# Tuning a nanobody against a bacterial DUF1330 protein

The surface this nanobody covers runs across strands, loops and the start of a helix on a bacterial DUF1330 domain-containing protein. It mixes charged side chains with hydrophobic patches and accessible backbone.

The target sequence: MSAYLIVEFTVKDPETYRERYAPIAGQTAKQHAGEVIAGNREFLHGDGSLTSGALVRFTDRETALRWYNSPEFQQLIDVRGVAMDARFSLLDGLPMRADDVRQPV

The starting nanobody: EVQLVESGGGLVQAGGSLRLFCAASGFTFSSYKMAWLRQAPGKRREWVALIYTRSLGSYADSVKDRFTISRDNAKNTVSLQMNSLKPEDTAIYFCAREYYGLPDLWGQGTQVTVSS

The predicted pose of the binder on its target:
């Protein structure tokens, strides 16, 4: 089952984000088969303190966690803190129900 | 030509109020989140407030409950109402268009000076 990383963030320092964080962070996710599948979040209601968001799909939860805990991503932690405020969370994809599989008879 | 033009800056005493305006032209304004940032002398630009396309606003902790961002999509304007102003609010204030979490278009800025 796919896993989905929700990244919520506000860019405090756009130069550091654009030049030192985003390209490298994006490359580390790609190296672990992560795919950005949505972005440019519009916030409709609730606590909007984090002003943007992106959705990243991974093959499964284990792959997403291997990426998050990887040395190449973790080495970015100080640059990330300068560049932005962020919240990372992970969702499991919904399971396919066995009775939804159509079989020829 | 794509432009953002800020106005409404000036000198105000601490505790006072000021309203900034930003006029946008050359793009589909209603499709973009808009933001205010500020830059104090010797400091980096910092995020102040952002307004979503549907007029919900978000604020930096330092200005929350004192500043209000609003937009008029029919007039292509963004405004920032600044109340209970403090000397630390002294800065050049910039209107920005936001795209995927980053400002991608800036105005020239308008100076706000808060005296004690």
């Amino acid at each position: 089952m796919s896993a989905y990383l929700i990244v919520e963030f506000t860019v405090k320092d756009p130069e550091t984000y654009r030049e030192r964080y985003a390209p490298i962070a994006g490359q580390t996710a790609k190296q672990h088969a992560g795919e950005v599948i949505a972005g440019n979040r519009e916030f409709l209601h609730g606590d909007g303190s984090l002003t943007s968001g992106a959705l990243v799909r991974f093959t499964d939860r284990e792959t997403a966690l291997r990426w998050y805990n990887s040395p190449e991503f973790q080495q970015l932690i100080d640059v990330r803190g300068v560049a932005m405020d962020a919240r990372f969370s992970l969702l499991d994809g919904l399971p396919m129900r066995a009775d939804d599989v159509r079989q020829p008879v | 030509e794509v432009q953002l033009v800020e106005s409404g800056g000036g000198l105000v005493q601490a505790g006072g109020s000021l309203r900034l305006f930003c006029a946008a032209s050359g793009f589909t304004f209603s499709s973009y989140k808009m933001a205010w940032l500020r830059q104090a002398p010797g400091k980096r630009r910092e995020w102040v407030a952002l307004i979503y396309t549907r007029s919900l606003g978000s604020y930096a902790d330092s200005v929350k409950d004192r500043f209000t961002i609003s937009r008029d999509n029919a007039k292509n304007t963004v405004s920032l109402q600044m109340n209970s102003l403090k000397p630390e609010d002294t800065a050049i204030y910039f209107c920005a268009r936001e795209y995927y979490g980053l400002p991608d278009l800036w105005g020239q800025g308008t100076q706000v000076t808060v005296s004690s």

Every structure and outcome here is computed by comparing modelled interfaces, and none is measured. Residues are numbered sequentially along each chain, without an antibody numbering scheme. Each design makes a substitution in the current lead, the best binder so far, beginning with the starting nanobody.

## 1. S58Q

Does S58Q, in CDR2, make this nanobody a better binder?

Prediction: No, it's about the same.

The binder's S58 hydrogen-bonds to the backbone of target G48. The longer glutamine keeps that bond and also rests against target T51. The extra contact brings no clear gain, so the lead is unchanged.

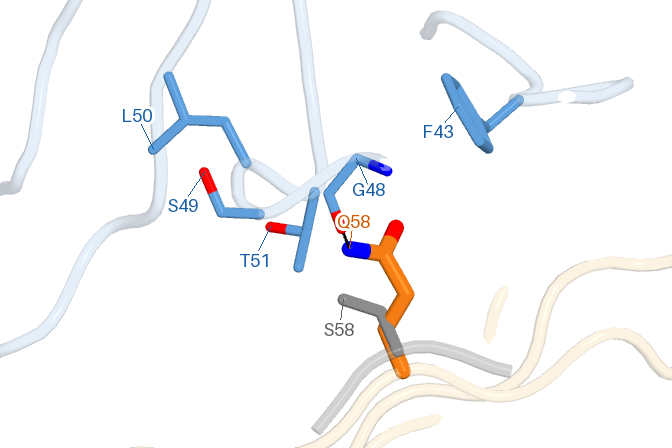
S58Q near target G48 and T51, with the old side chain in gray, the new one in orange and target residues in blue. Only one of the repeated predictions is pictured each time, with dashes for its possible hydrogen bonds; the description keeps to bonds found in a majority of the models.

## 2. K33N

What would you expect if K33N were made in CDR1?

Prediction: Expect weaker binding.

The binder's K33 hydrogen-bonds to the backbone of target R41 and T51. With asparagine, the model cannot place the nanobody reliably. A short, neutral amide probably cannot reach the backbone oxygens that suit lysine's long, charged side chain. K33 stays.

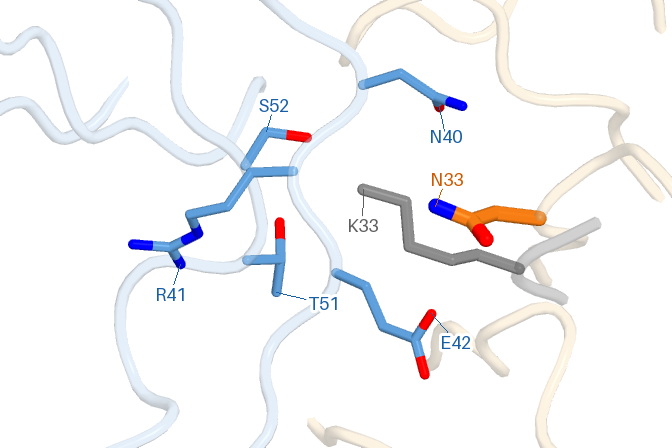
K33N with target R41, E42 and T51.

## 3. Y52I

Does Y52I, in CDR2, make the binder–target association less stable?

Prediction: Yes, much less stable.

The binder's Y52 lies against target E42 and F43, while the isoleucine design yields no trustworthy complex. Isoleucine is hydrophobic too, but lacks tyrosine's broad ring and hydroxyl, which suggests that greasiness alone is not enough here. The lead keeps Y52.

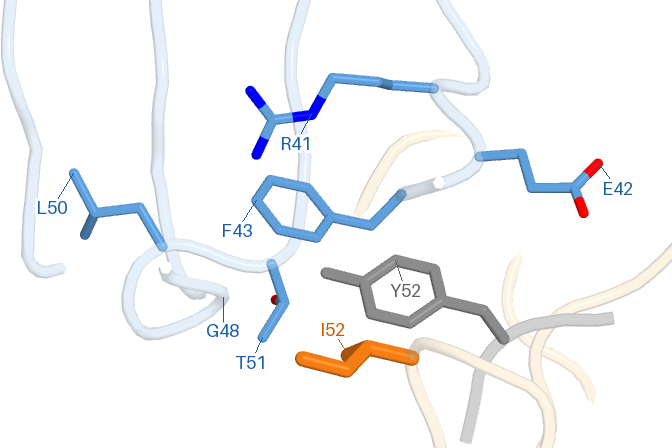
Y52I with target E42 and F43.

## 4. Y100E

Does Y100E, in CDR3, improve the binder?

Prediction: No, it makes a worse one.

The binder's Y100 sits against target G39 and N40, and its backbone hydrogen-bonds to N40. With glutamate, the binding pose becomes uncertain. One possible reason is the cost of pressing a negative charge against these uncharged residues. The substitution is dropped.

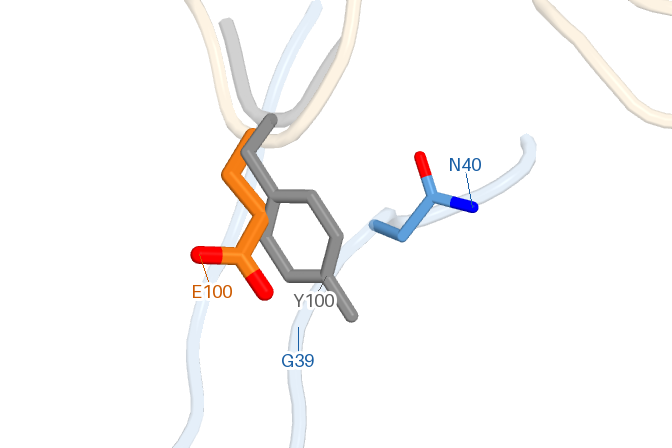
Y100E with target G39 and N40.

## 5. Y99R

What would you expect from Y99R, next door in CDR3?

Prediction: Expect roughly unchanged binding.

The binder's Y99 leans on target N40, which arginine only grazes. Binder K33 also loses its bond to the backbone of target T51. Neither loss shows much in the outcome, suggesting that the ring at 99 contributes little. The lead stays as it is.

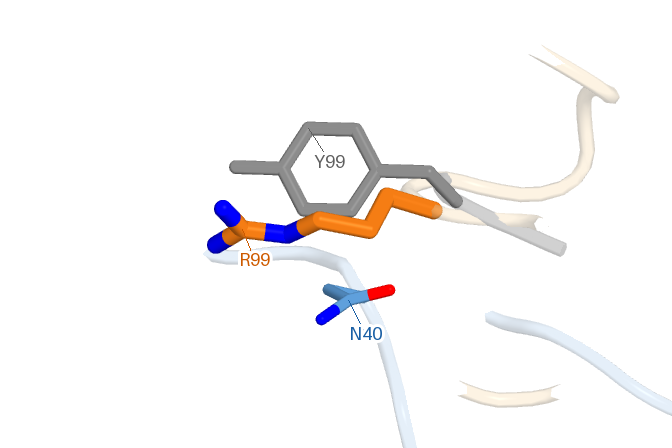
Y99R with target N40.

## 6. Y100L

Does Y100L, in CDR3, make the association less stable?

Prediction: Yes, it becomes less stable.

Leucine still covers target G39 and N40, but the backbone hydrogen bond to N40 disappears. Elsewhere, binder W47 leaves target T51 and binder T53 loses its backbone bond to target E42, although binder R44 gains a salt bridge with target E15. Packing alone seems insufficient at 100, and tyrosine remains.

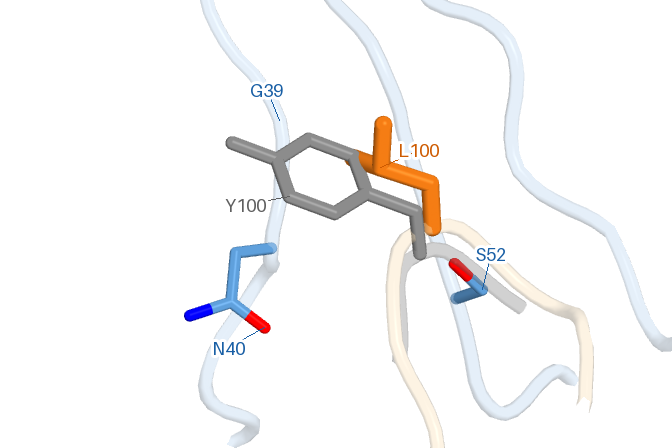
Y100L with target G39, N40 and S52.

## 7. S58T

Does S58T, in CDR2, make a better binder?

Prediction: No, it's essentially no different.

Threonine gives up serine's bond to the backbone of target G48 and only brushes G48, S49 and T51. Binder Y52 picks up a bond to that backbone instead, while the binder's W47 contact with target T51 and its T53 backbone bond to target E42 are lost. These shifts may roughly cancel, and the lead is unchanged.

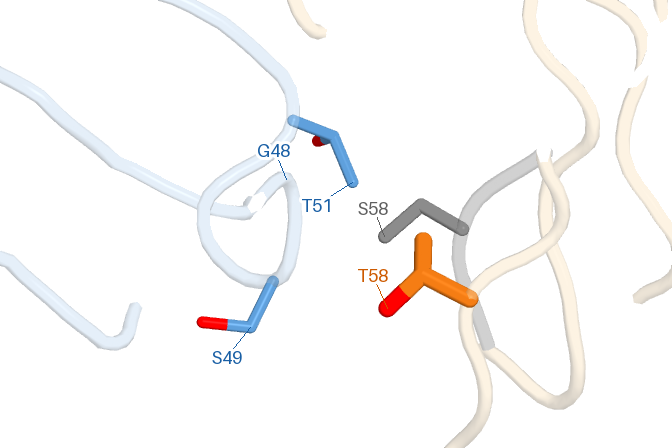
S58T with target G48, S49 and T51.

## 8. R54N

What would you expect if R54N were made in CDR2?

Prediction: Expect much stronger binding.

The binder's R54 makes only glancing contact with target E42 and L44, and asparagine is similarly light on F43 and L44. Farther away, binder R44 gains packing against target E15. These small changes don't explain so large a gain, though shedding a long, flexible side chain with no firm partner may help. This design becomes the current lead.

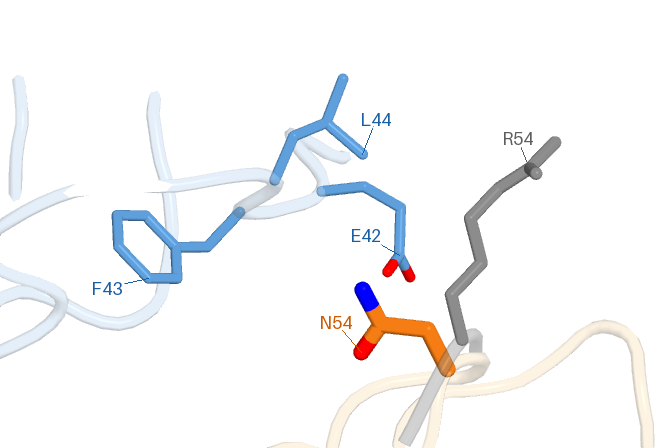
R54N with target E42, F43 and L44.

## 9. S58A

Does S58A, in CDR2, make the association less stable?

Prediction: No, it becomes more stable.

In the current lead, binder S58 no longer bonds to target G48 and merely skims G48, S49 and T51. Alanine does the same, so the contacts offer no explanation. Removing a hydroxyl with no partner on the target might lower the cost of shedding water. A58 joins N54 in the lead.

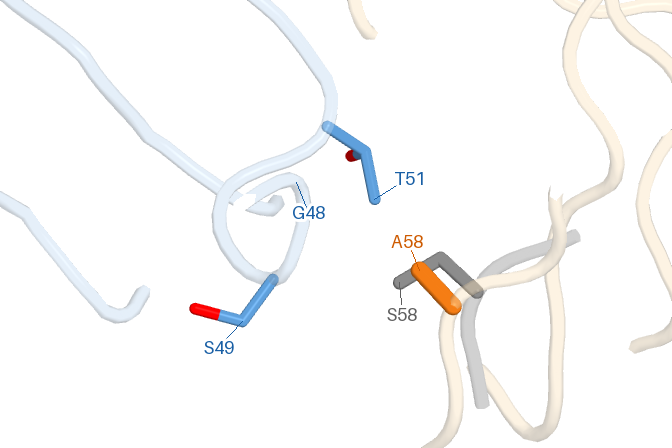
S58A with target G48, S49 and T51.

## 10. P103Y

Does P103Y, in CDR3, make this a better binder?

Prediction: Yes, it does.

The binder's P103 rests on target P14. Tyrosine keeps that contact, extends it to V11 and hydrogen-bonds to the V11 backbone, while binder L102 withdraws from both residues. A ring with a polar tip seems well matched to a hydrophobic patch with backbone available beside it. Y103 is carried forward with N54 and A58.

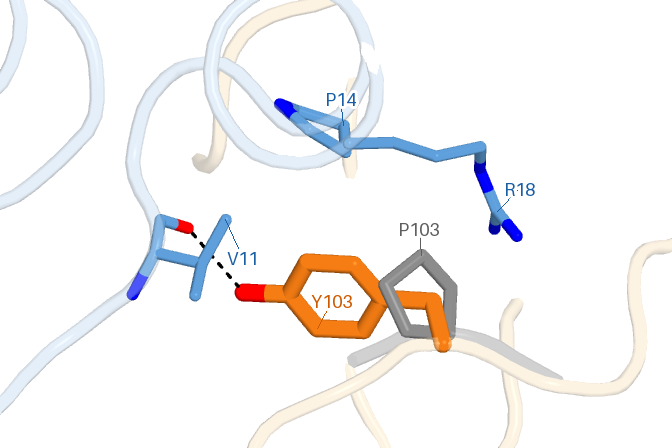
P103Y with target V11, P14 and R18.

## 11. Y100N

What would you expect from Y100N in CDR3?

Prediction: Expect binding to stay about the same.

Asparagine preserves tyrosine's packing on target G39 and N40 and the backbone bond to N40, and adds a bond to N40's own backbone. The ring therefore looks dispensable in this lead. Together with the earlier glutamate and leucine designs, this suggests that a neutral residue preserving the N40 bond is what counts. With no clear gain, Y100 stays.

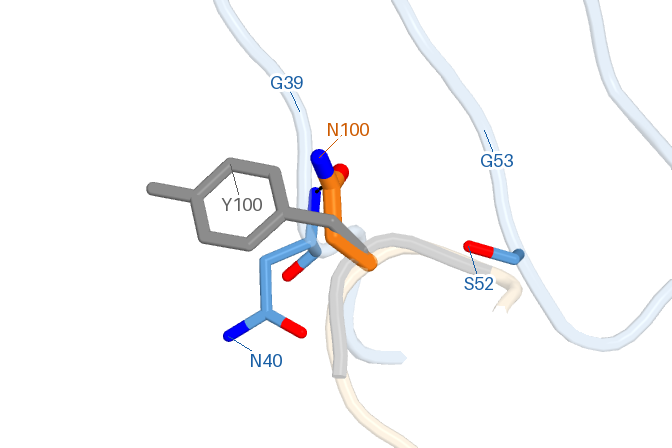
Y100N with target G39, N40 and S52.

## 12. L50I

Does L50I, in CDR2, make the association less stable?

Prediction: Yes, stability drops.

Leucine and isoleucine both sit against target T51, so the contacts don't account for the difference. Isoleucine branches closer to the backbone and may fit this spot less comfortably. The lead retains L50.

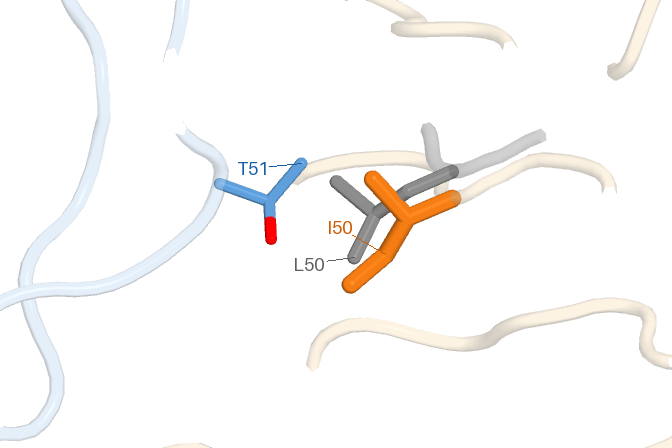
L50I with target T51.

## 13. K33N

Does K33N, in CDR1, make a better binder of the current lead?

Prediction: No, a far worse one.

Here the binder's K33 packs against target E42 as well as bonding to the backbone of R41 and T51. Asparagine again leaves the model without a dependable pose. The gains made elsewhere apparently cannot replace lysine's reach and charge, so K33 stays.

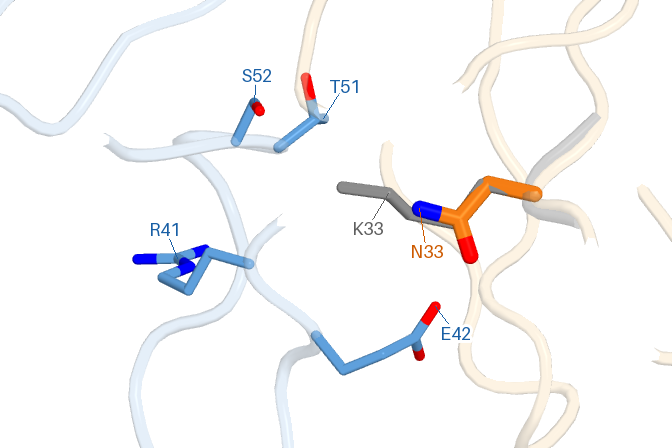
K33N, laid onto the earlier design's pose, with target R41, E42 and T51.

## 14. G101E

What would you expect if G101E were made in CDR3?

Prediction: Expect weaker binding.

The backbone of binder G101 hydrogen-bonds to target S52. Glutamate loses that bond, instead touching target F9 and bonding to the N40 backbone. Binder K33 lets go of target T51, and binder Y52 trades its bonds to the backbone of target G48 and L50 for one to T51. Making room for a side chain seems to disturb the surrounding network. The lead keeps glycine.

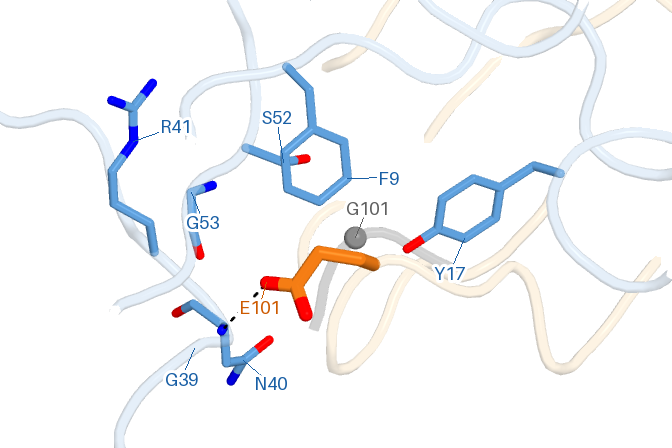
G101E with target F9, N40 and S52.

## 15. G101L

Does G101L, at the same CDR3 position, make the association less stable?

Prediction: Yes, far less stable.

Leucine also reaches target F9 and forfeits the S52 bond. The damage spreads along the binder's loop: Y99 loses its packing on target N40, Y100 its backbone bond to N40, and Y103 its bond to target V11. Both a charged and a hydrophobic replacement fare poorly, so the loop probably needs glycine's small size or flexibility. G101 remains.

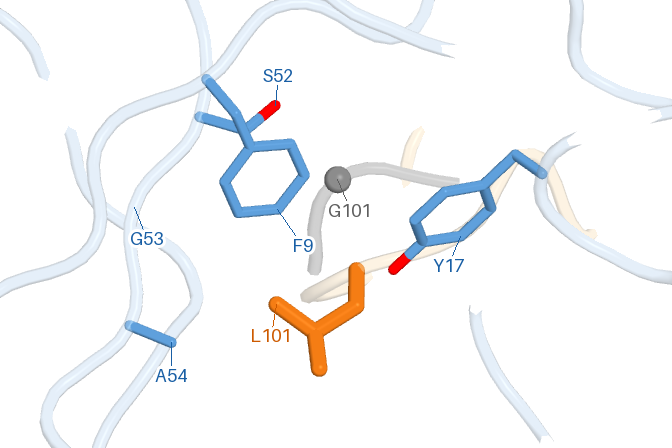
G101L with target F9, Y17 and S52.

## 16. Y103L

Does Y103L, in CDR3, make a better binder?

Prediction: No, a much worse one.

Leucine keeps tyrosine's contact with target P14 but loses both the packing and the hydrogen bond at V11. Binder R44 gains a salt bridge with target E15 while losing its packing there and its bond to T16, and binder Y52 slips off target T51. Like proline, leucine touches only P14, which points to V11 as the likely source of tyrosine's advantage. Y103 stays.

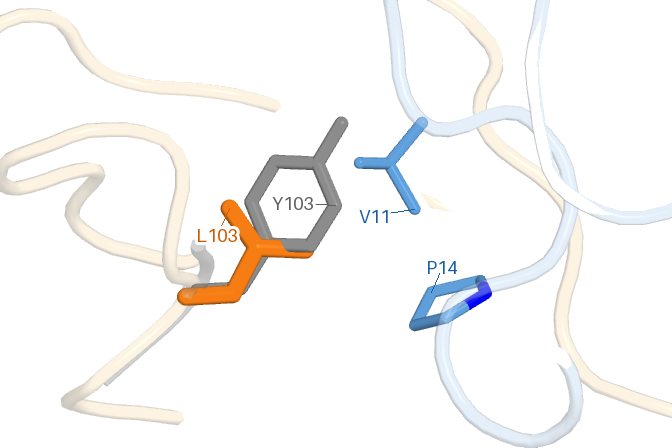
Y103L with target V11 and P14.

## What this target wants from a binder

The best design combines R54N, S58A and P103Y. It has a confidently modelled interface and is predicted to bind far better than the starting nanobody.

Its sequence: EVQLVESGGGLVQAGGSLRLFCAASGFTFSSYKMAWLRQAPGKRREWVALIYTNSLGAYADSVKDRFTISRDNAKNTVSLQMNSLKPEDTAIYFCAREYYGLYDLWGQGTQVTVSS

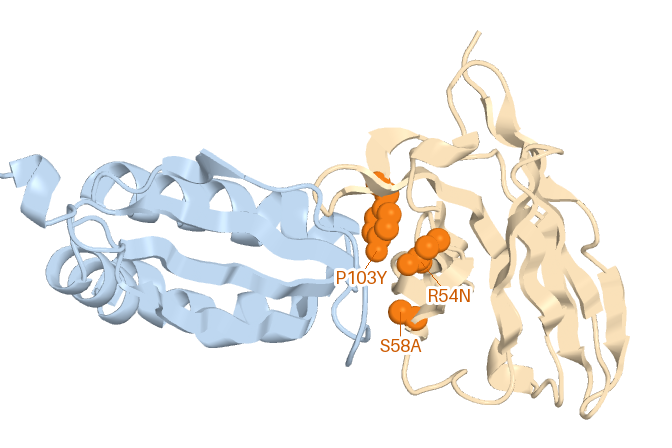
The whole final complex, with the target in pale blue, the binder in pale orange and the side chains that differ from the start as orange spheres.

The predictions favor a binder that hydrogen-bonds to the target's backbone while packing closely around it. Along the target's stretch from G39 to S52, that means a long, positive lysine at binder position 33, tyrosine at 52 and leucine at 50. In the final model, binder Y52 bonds to the backbone of target G48 and L50, and binder N54 to that of F43. Asparagine is preferred to arginine at 54, and alanine to serine at 58 once N54 is present.

In CDR3, the predictions favor tyrosine or asparagine at 100 against target N40, glycine at 101 beside target S52, and tyrosine at 103 across target V11 and P14. Position 99 appears more forgiving. The binder's framework also takes part, with R44 forming a salt bridge to target D13 and W47 lying on T10, K12 and T51, though neither was varied.

The modelled results argue against shortening K33 to asparagine, replacing Y52, Y100 or Y103 with aliphatic side chains, putting glutamate at 100, switching L50 to isoleucine, or adding bulk at 101.